Improving a nanobody against a gamma-glutamylcyclotransferase family protein

The target is a gamma-glutamylcyclotransferase family protein from Planctomycetota.

Target sequence: MSQIVFVYGSLKRGWALHHLLQSSQFLGPARTQPLYRLFDLCRYPGLVEWPSGLSITGELYQVDADCLAILDDAEGVAEGYYARREIQLLPPAPAAHAWFWLGPVTGCPDCGDRWPRNTGGSF

Starting nanobody, numbered sequentially along the chain rather than by an antibody scheme: QLQLVESGGGLVQAGGSMRLSCAASGFSYINRMGWHRQAPGKQRELVAKIFAVYPKYDDSVKGRFTISRDNTKNTVYLQMNSLKVEDTAVYYCAAFADFNGRLGWYWGQGTQVTVSS

Predicted structure:
């Protein structure tokens, strides 16, 4: 059974784990409803639910069950680091799931609306 | 060259302390790192693991061992305090990492820790 996933970190095009999606259908860019925050977990993104949050920028892919299992393993779902949950996207958008950080974010830098933070040398 | 290189093992008296280090090189992406150990005639078992700066421990070492990680150097450390003879084992560094499109667990060659009474 296939699912649609929203990716916002190392699975994005041009990033280190994107090859895990090479056989999956890219469905386009997407943004979330303003219900989330994105934190820098020392070079890893942490997405959390936040009622007065931000609209997070990411990408949508249609993945089969085998790919989904690989992605869950990469996100440490069985180890309790991230959980895969439904995510609310700005319409028009399909129903989608994303990996949510389950740990603390106290003291972590805020990434704003995308990871990595959109501050790379621009002033 | 892909490597996980452990250092810091050796002989220590019970009640003593020891610090292990493991440096990772050659990976395109490292997710989480950790330490496992294998005593003679026993199965390899998890000691501690860490994602970013967030550790998790086996119950047998909680309060005695501390895992930490320097993500800028891809190096993981294990501070072992209040050592017991039962901690005697080969300690293996492990990383869940990507190398040439192969995401999975990678292992060092191990370092011997011997705790004498």
């Amino acid at each position: 059974m296939s699912q649609i996933v929203f990716v916002y970190g190392s699975l994005k095009r041009g990033w280190a784990l994107h090859h895990l999606l090479q056989s999956s259908q890219f469905l386009g860019p997407a943004r979330t409803q303003p219900l989330y925050r994105l934190f820098d977990l020392c070079r890893y993104p942490g997405l959390v639910e936040w009622p007065s949050g931000l609209s997070i920028t990411g990408e949508l892919y249609q993945v089969d069950a085998d790919c989904l299992a690989i992605l869950d393993d990469a996100e440490g779902v069985a180890e309790g680091y991230y959980a895969r949950r439904e995510i609310q996207l700005l319409p028009p958008a399909p129903a989608a799931h994303a990996w949510f950080w389950l740990g603390p974010v106290t003291g972590c830098p805020d990434c704003g609306d995308r990871w990595p933070r959109n501050t790379g040398g621009s002033f | 060259q892909l490597q996980l290189v452990e250092s810091g093992g050796g002989l220590v008296q019970a009640g003593g302390s020891m610090r292990l280090s493991c440096a990772a090189s050659g990976f395109s992406y490292i997710n989480r790192m950790g330490w496992h150990r294998q005593a003679p005639g026993k199965q390899r078992e998890l000691v501690a693991k860490i994602f970013a700066v967030y550790p998790k421990y086996d119950d047998s070492v909680k309060g005695r061992f501390t895992i930490s990680r320097d993500n800028t150097k891809n190096t993981v450390y294990l501070q072992m305090n209040s050592l017991k003879v039962e901690d005697t084992a080969v300690y293996y560094c492990a990383a869940f990492a990507d190398f040439n499109g192969r995401l999975g667990w990678y292992w060092g060659q191990g370092t011997q820790v011997t705790v004498s009474s």

Every structure and every effect on binding here is computed, reflecting a prediction model's judgment of the interface rather than a measurement.

The first variant, F51L+K56L, is predicted to bind far more weakly than the starting nanobody, which remains the baseline. Both positions lie in the binder's CDR2. F51 sits in an aromatic cluster formed by target Y44, Y81, Y82 and W101, while K56 leans on target Y81. With the leucines in place, the model cannot settle on a binding orientation. Losing the ring, the charge or both may be responsible.

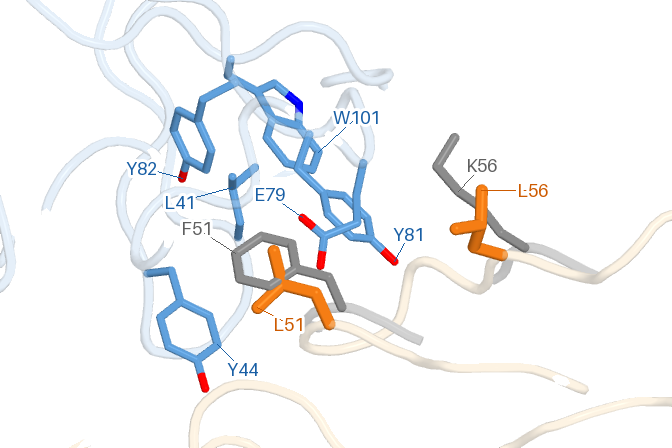
F51L+K56L beside target Y44, Y81, Y82 and W101, with old side chains in gray, new ones in orange and target residues in blue. Dashes in these pictures mark polar contacts in a single prediction; only those that persist from model to model count as bonds in the text.

Y29W+N31M, in CDR1, also ranks far lower than the baseline. Binder Y29 lies against target A16, L17 and Y44, and tryptophan keeps these contacts while reaching target S10. Binder N31 makes a backbone hydrogen bond to target Y44 and bonds to the backbone of target A74, whereas methionine only rests against Y44. The lost hydrogen bonding is a plausible cost, although the bulkier tryptophan could also be disturbing the loop.

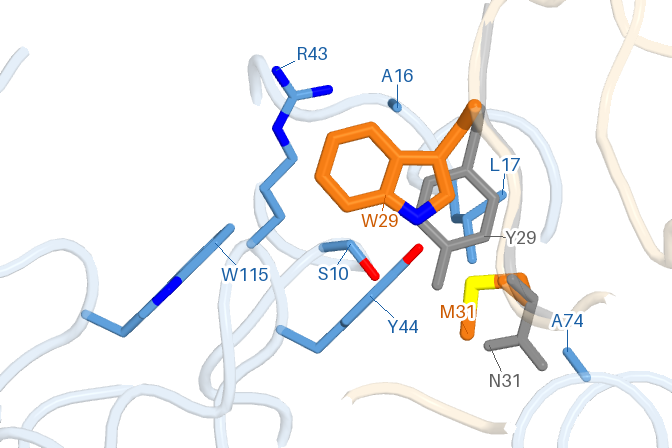
Y29W+N31M with target S10, A16, L17, Y44 and A74.

With R32T+L103F, predicted binding is much weaker. R32, in CDR1, forms salt bridges with target D73 and E79, hydrogen bonds to the D73 backbone and lies along E79 and Y81. L103, in CDR3, touches target A74. The variant yields no reliable complex to inspect. Threonine is too short to span these acidic residues and has no charge to offer them, which makes it the likelier culprit.

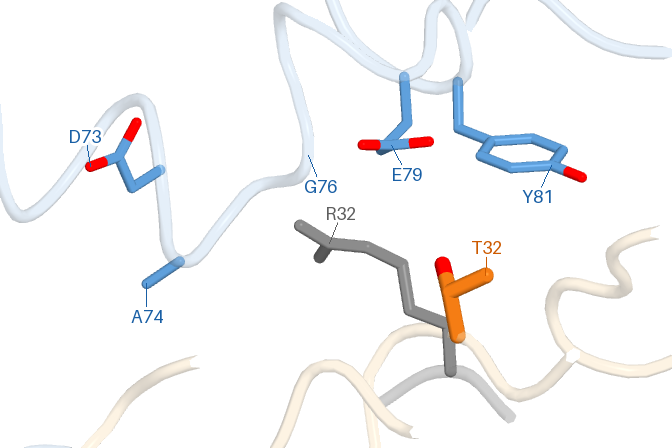
R32T among target D73, A74, E79 and Y81.

Predicted affinity decreases sharply for R32N+A52I, and the nanobody's placement is again uncertain. Asparagine can donate hydrogen bonds, but it lacks the reach and positive charge that arginine brings to target D73 and E79. In CDR2, isoleucine adds a branched side chain where the small A52 meets target Y44. Either change could do the damage, and neither is kept.

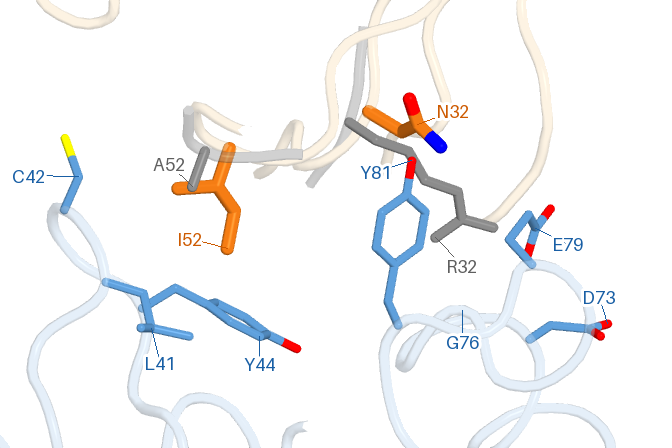
R32N+A52I near target L41, Y44, D73, E79 and Y81.

Y54L+G101Y is predicted to bind more tightly and becomes the baseline. In CDR2, Y54 contacts target L41, W101 and P104 and hydrogen bonds to the P104 backbone. Leucine gives up that bond and the L41 contact, settling against target Y81, W101 and P104. In CDR3, binder G101 only grazes target H19, while tyrosine supplies a ring to lie against it.

Other contacts shift as well. Binder A52 gains contact with target L41 and a backbone hydrogen bond to target Y44, against which binder N31 now also packs. Binder I30 and framework R69 lose their hydrogen bonds to Y44, and binder R32 loses its salt bridge to target D73. Improved packing appears to outweigh the polar losses, though the gain cannot be assigned to either mutation alone.

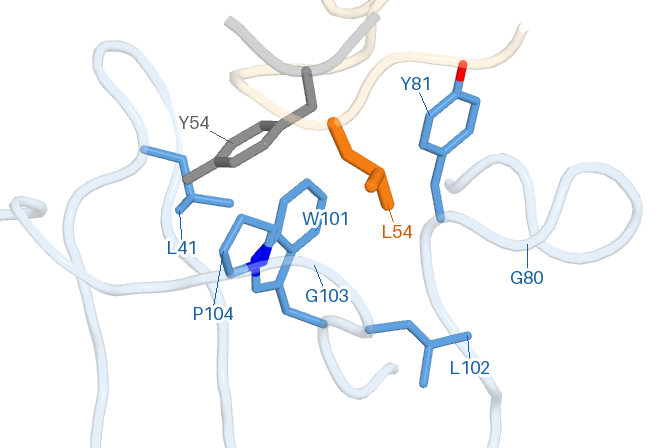
Y54L next to target L41, Y81, W101 and P104.

Against this new baseline, the CDR2 pair A52I+K56H is predicted to be harmful. Isoleucine touches target L41, Y44 and W101 just as alanine does, but the backbone hydrogen bond to Y44 is gone. Histidine makes no lasting contact where lysine rests on target Y81. Binder I30 recovers its bond to Y44, but binder L54 leaves target P104, and binder R32 and F96 lose their hold on target A74. A larger residue at 52 may push the loop away from the surface, and the missing lysine may add to the cost.

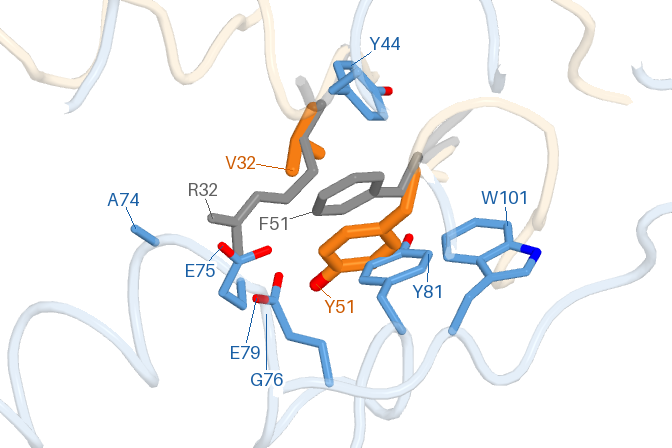
R32V+F51Y laid onto the baseline's pose, with target Y44, A74, E79, Y81 and W101.

R32V+F51Y, made from the same baseline just before A52I+K56H, ranks far lower, and the model finds no dependable way to dock it. Valine cannot reproduce the salt bridge from binder R32 to target E79, or its hydrogen bonds to the backbone of target D73 and A74. Tyrosine at binder position 51 brings a hydroxyl into the aromatic cluster and may contribute. Still, threonine, asparagine and valine at 32 all accompany the same collapse with different partners, which suggests that the arginine is an anchor. Neither this pair nor A52I+K56H is carried forward.

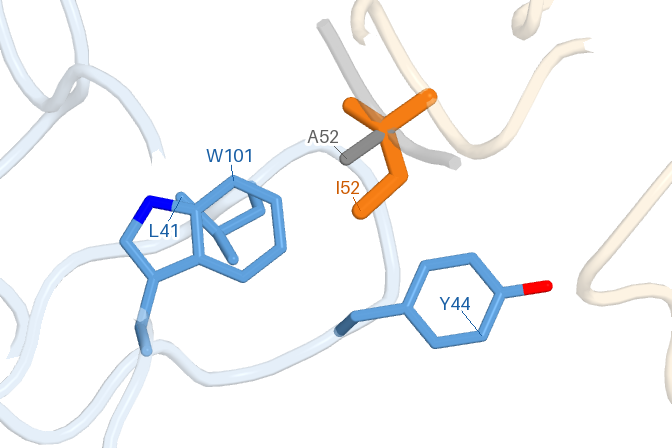
A52I against target L41, Y44 and W101.

Predicted affinity increases with N31L+F51M, and both mutations join the baseline. Leucine at 31 gives up asparagine's hydrogen bond to the backbone of target A74, but keeps the backbone bond to target Y44 and fits among target L17, Y44 and A74. Methionine at 51 stays against target Y44, Y81 and Y82 while losing W101. Nearby, binder Y29 gains hydrogen bonds to target S10 and the R43 backbone, and binder R32 regains its salt bridge with target D73.

The surroundings of position 31 are largely nonpolar, which may explain why leucine suits them. Unlike the earlier methionine at that position, it also preserves the backbone bond. How much each mutation contributes is unknown.

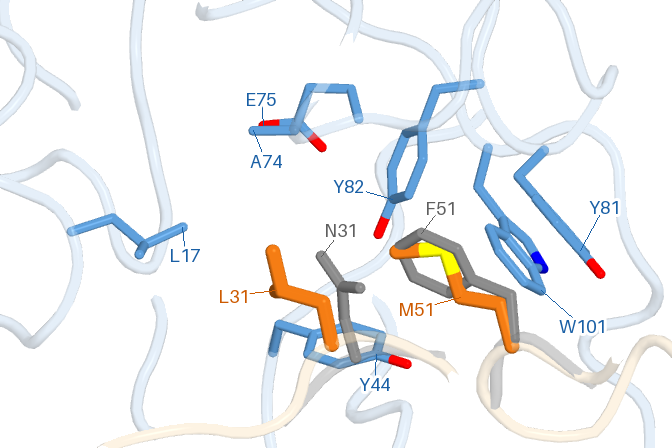
N31L+F51M with target L17, Y44, A74, Y81, Y82 and W101.

K56I+Y101G is predicted to bind much more weakly. In the baseline, binder K56 stretches along target E79, G80 and Y81, while isoleucine reaches only Y81. Returning binder position 101 to glycine leaves target H19 almost uncovered. Binder K49 also loses contact with target Y81, and framework N71 loses a backbone hydrogen bond to target R43. The drop probably reflects thinner contact in both CDR2 and CDR3, perhaps along with the loss of a positive charge near E79.

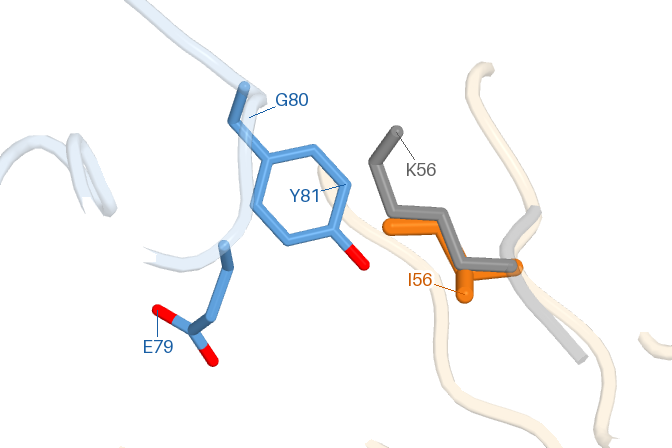
K56I alongside target E79, G80 and Y81.

The single CDR2 mutation V53N is predicted to be helpful and is carried forward. Valine simply touches target P104, whereas asparagine keeps that contact and adds a hydrogen bond to the P104 backbone. Framework N71 loses its contacts with target C42 and R43, apparently at a tolerable cost. Here the gain belongs to one mutation, and the likely reason is that a small polar side chain gives a target backbone carbonyl a partner.

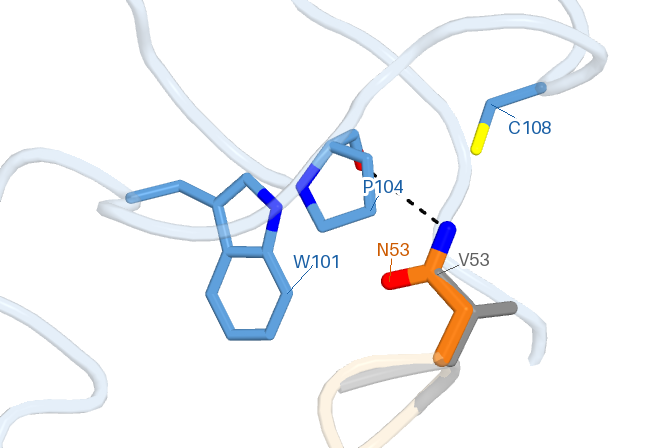
V53N near target W101, P104 and C108.

For M51V+Y101R, predicted binding is weaker than for the updated baseline. Valine at 51 contacts target Y44, Y81 and W101 but no longer reaches Y82. Arginine at 101 stays against target H19 and adds a hydrogen bond to target Q22. Binder Y29 and D98 gain some packing, but binder L31 stops packing against Y44, and binder R32 loses its salt bridge to target D73 and its bond to the A74 backbone. The new contacts seem unable to make up for a loosened center.

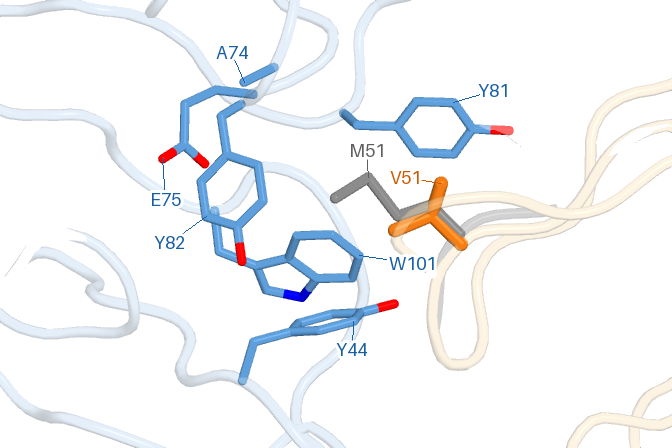
M51V among target Y44, Y81, Y82 and W101.

I50W+Y101N ranks lower too. Binder position 50, in CDR2, only brushes target Y81 as either isoleucine or tryptophan. Asparagine at 101 still touches target H19, and binder D98 gains packing there, so the contacts do not explain the result. Tryptophan might strain the nanobody's own structure, or asparagine might cover H19 less well than tyrosine.

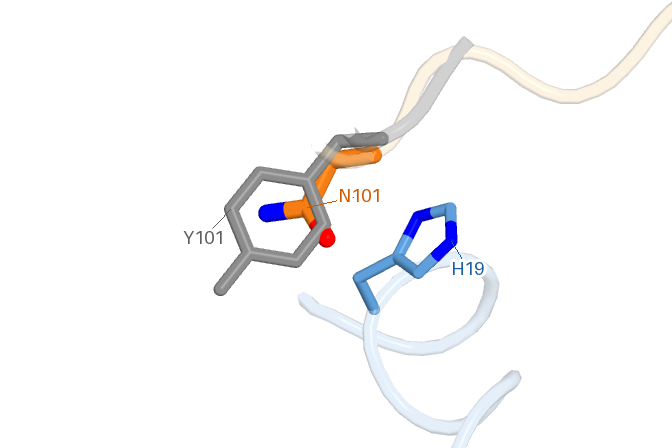
Y101N beside target H19.

Y101L alone is predicted to be harmless, ranking about level with the baseline, which keeps its tyrosine. Leucine lies against target H19 just as tyrosine does. This suggests that binder position 101 needs neither an aromatic ring nor a hydroxyl, and that a reasonably large nonpolar surface is enough.

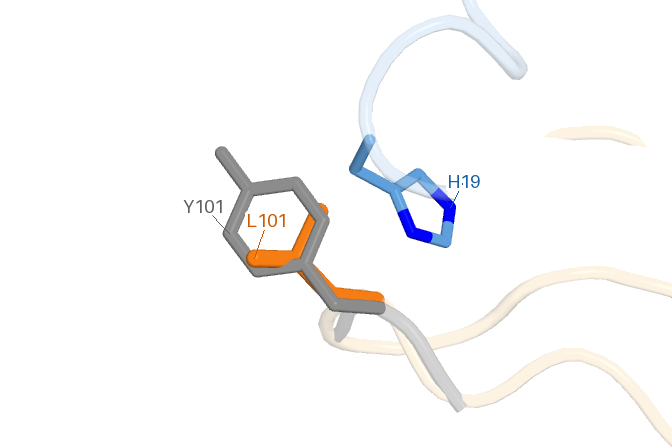
Y101L beside target H19.

Predicted affinity decreases with L31F+K56N. Phenylalanine at 31 keeps target L17, A74 and the backbone bond to Y44, but loses leucine's packing against Y44. Asparagine at 56 trades lysine's extended contact with target E79, G80 and Y81 for a hydrogen bond to the E79 backbone. Binder Y29 gains Y44 while losing target A16 and its bond to the R43 backbone, and the binder's framework N74 loses a hydrogen bond to target R43. The ring may be too bulky for CDR1 to sit as before, though shortening residue 56 could matter as much.

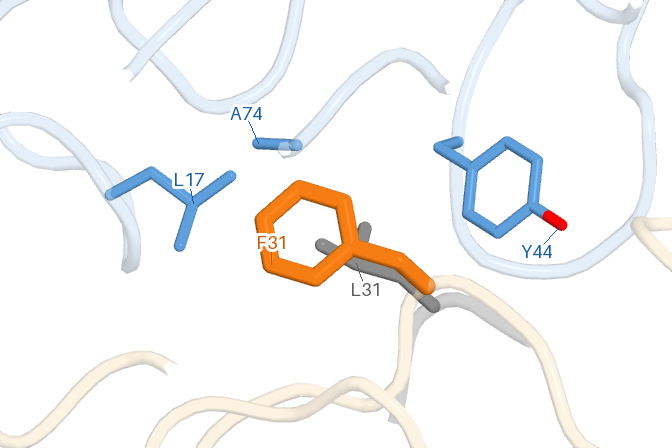
L31F with target L17, Y44 and A74.

K56G+F96E is predicted to be very harmful. Glycine at 56 leaves only a glancing contact with target Y81. In CDR3, F96 rests on target D73 and A74, and glutamate instead puts a negative charge close to D73. Binder R32 loses its salt bridge to D73 and its packing against target E79, and binder L31 comes away from A74. Added contacts from binder Y29 and D98 do not compensate. Both mutations make the binder more negative opposite an acidic patch, so unfavorable electrostatics is a reasonable explanation, along with lost packing.

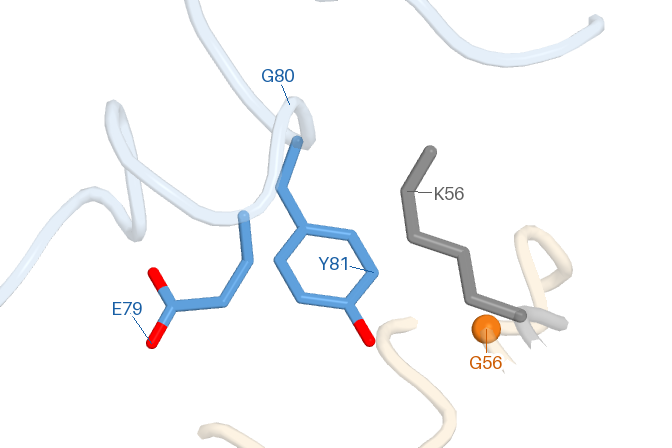
K56G alongside target E79, G80 and Y81.

M51S on its own is predicted to bind more weakly. Serine hydrogen bonds to target Y44 and still touches Y81, but gives up methionine's packing against Y44 and Y82. Binder R32 loses its salt bridge to target D73 and binder F96 its contact there, while framework N71 gains target C42. Within this aromatic cluster, a hydrogen bond appears to be a poor exchange for nonpolar bulk.

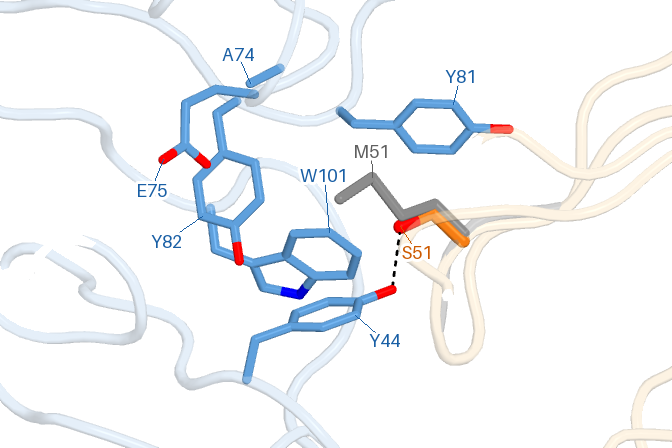
M51S among target Y44, Y81, Y82 and W101.

The best design overall is therefore N31L+F51M+V53N+Y54L+G101Y. It ranks far higher than the starting nanobody, and its interface is predicted with confidence.

Final sequence: QLQLVESGGGLVQAGGSMRLSCAASGFSYILRMGWHRQAPGKQRELVAKIMANLPKYDDSVKGRFTISRDNTKNTVYLQMNSLKVEDTAVYYCAAFADFNYRLGWYWGQGTQVTVSS

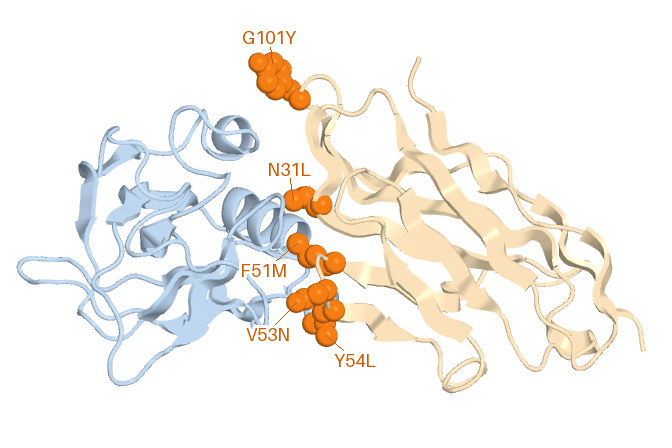
The whole final complex, with the target in pale blue, the binder in pale orange and the side chains that differ from the start as orange spheres.

The predictions favor a binder that meets target D73 and E79 with positive charge. Binder R32 bridges to both, K49 pairs with E79, and K56 lies along E79, G80 and Y81, while the uncharged F96 covers target D73 and A74. Every variant that replaces R32 or K56 ranks lower, although each also carries another mutation.

Around target Y44, Y81, Y82 and W101, the predictions favor nonpolar side chains of fitting size: leucine at binder positions 31 and 54, methionine or phenylalanine at 51, and alanine at 52, with the backbone hydrogen bonds to Y44 intact. Toward the edges, they favor binder Y29 against target S10, A16 and L17, asparagine at 53 to bond with the target P104 backbone, and tyrosine or leucine at 101 over target H19.

They argue against shrinking binder position 51 to a small polar residue and, on the less certain evidence of paired mutations, against removing the charges at 32 and 56, placing an acid at 96, adding bulk at 31 or 52, or leaving glycine at 101.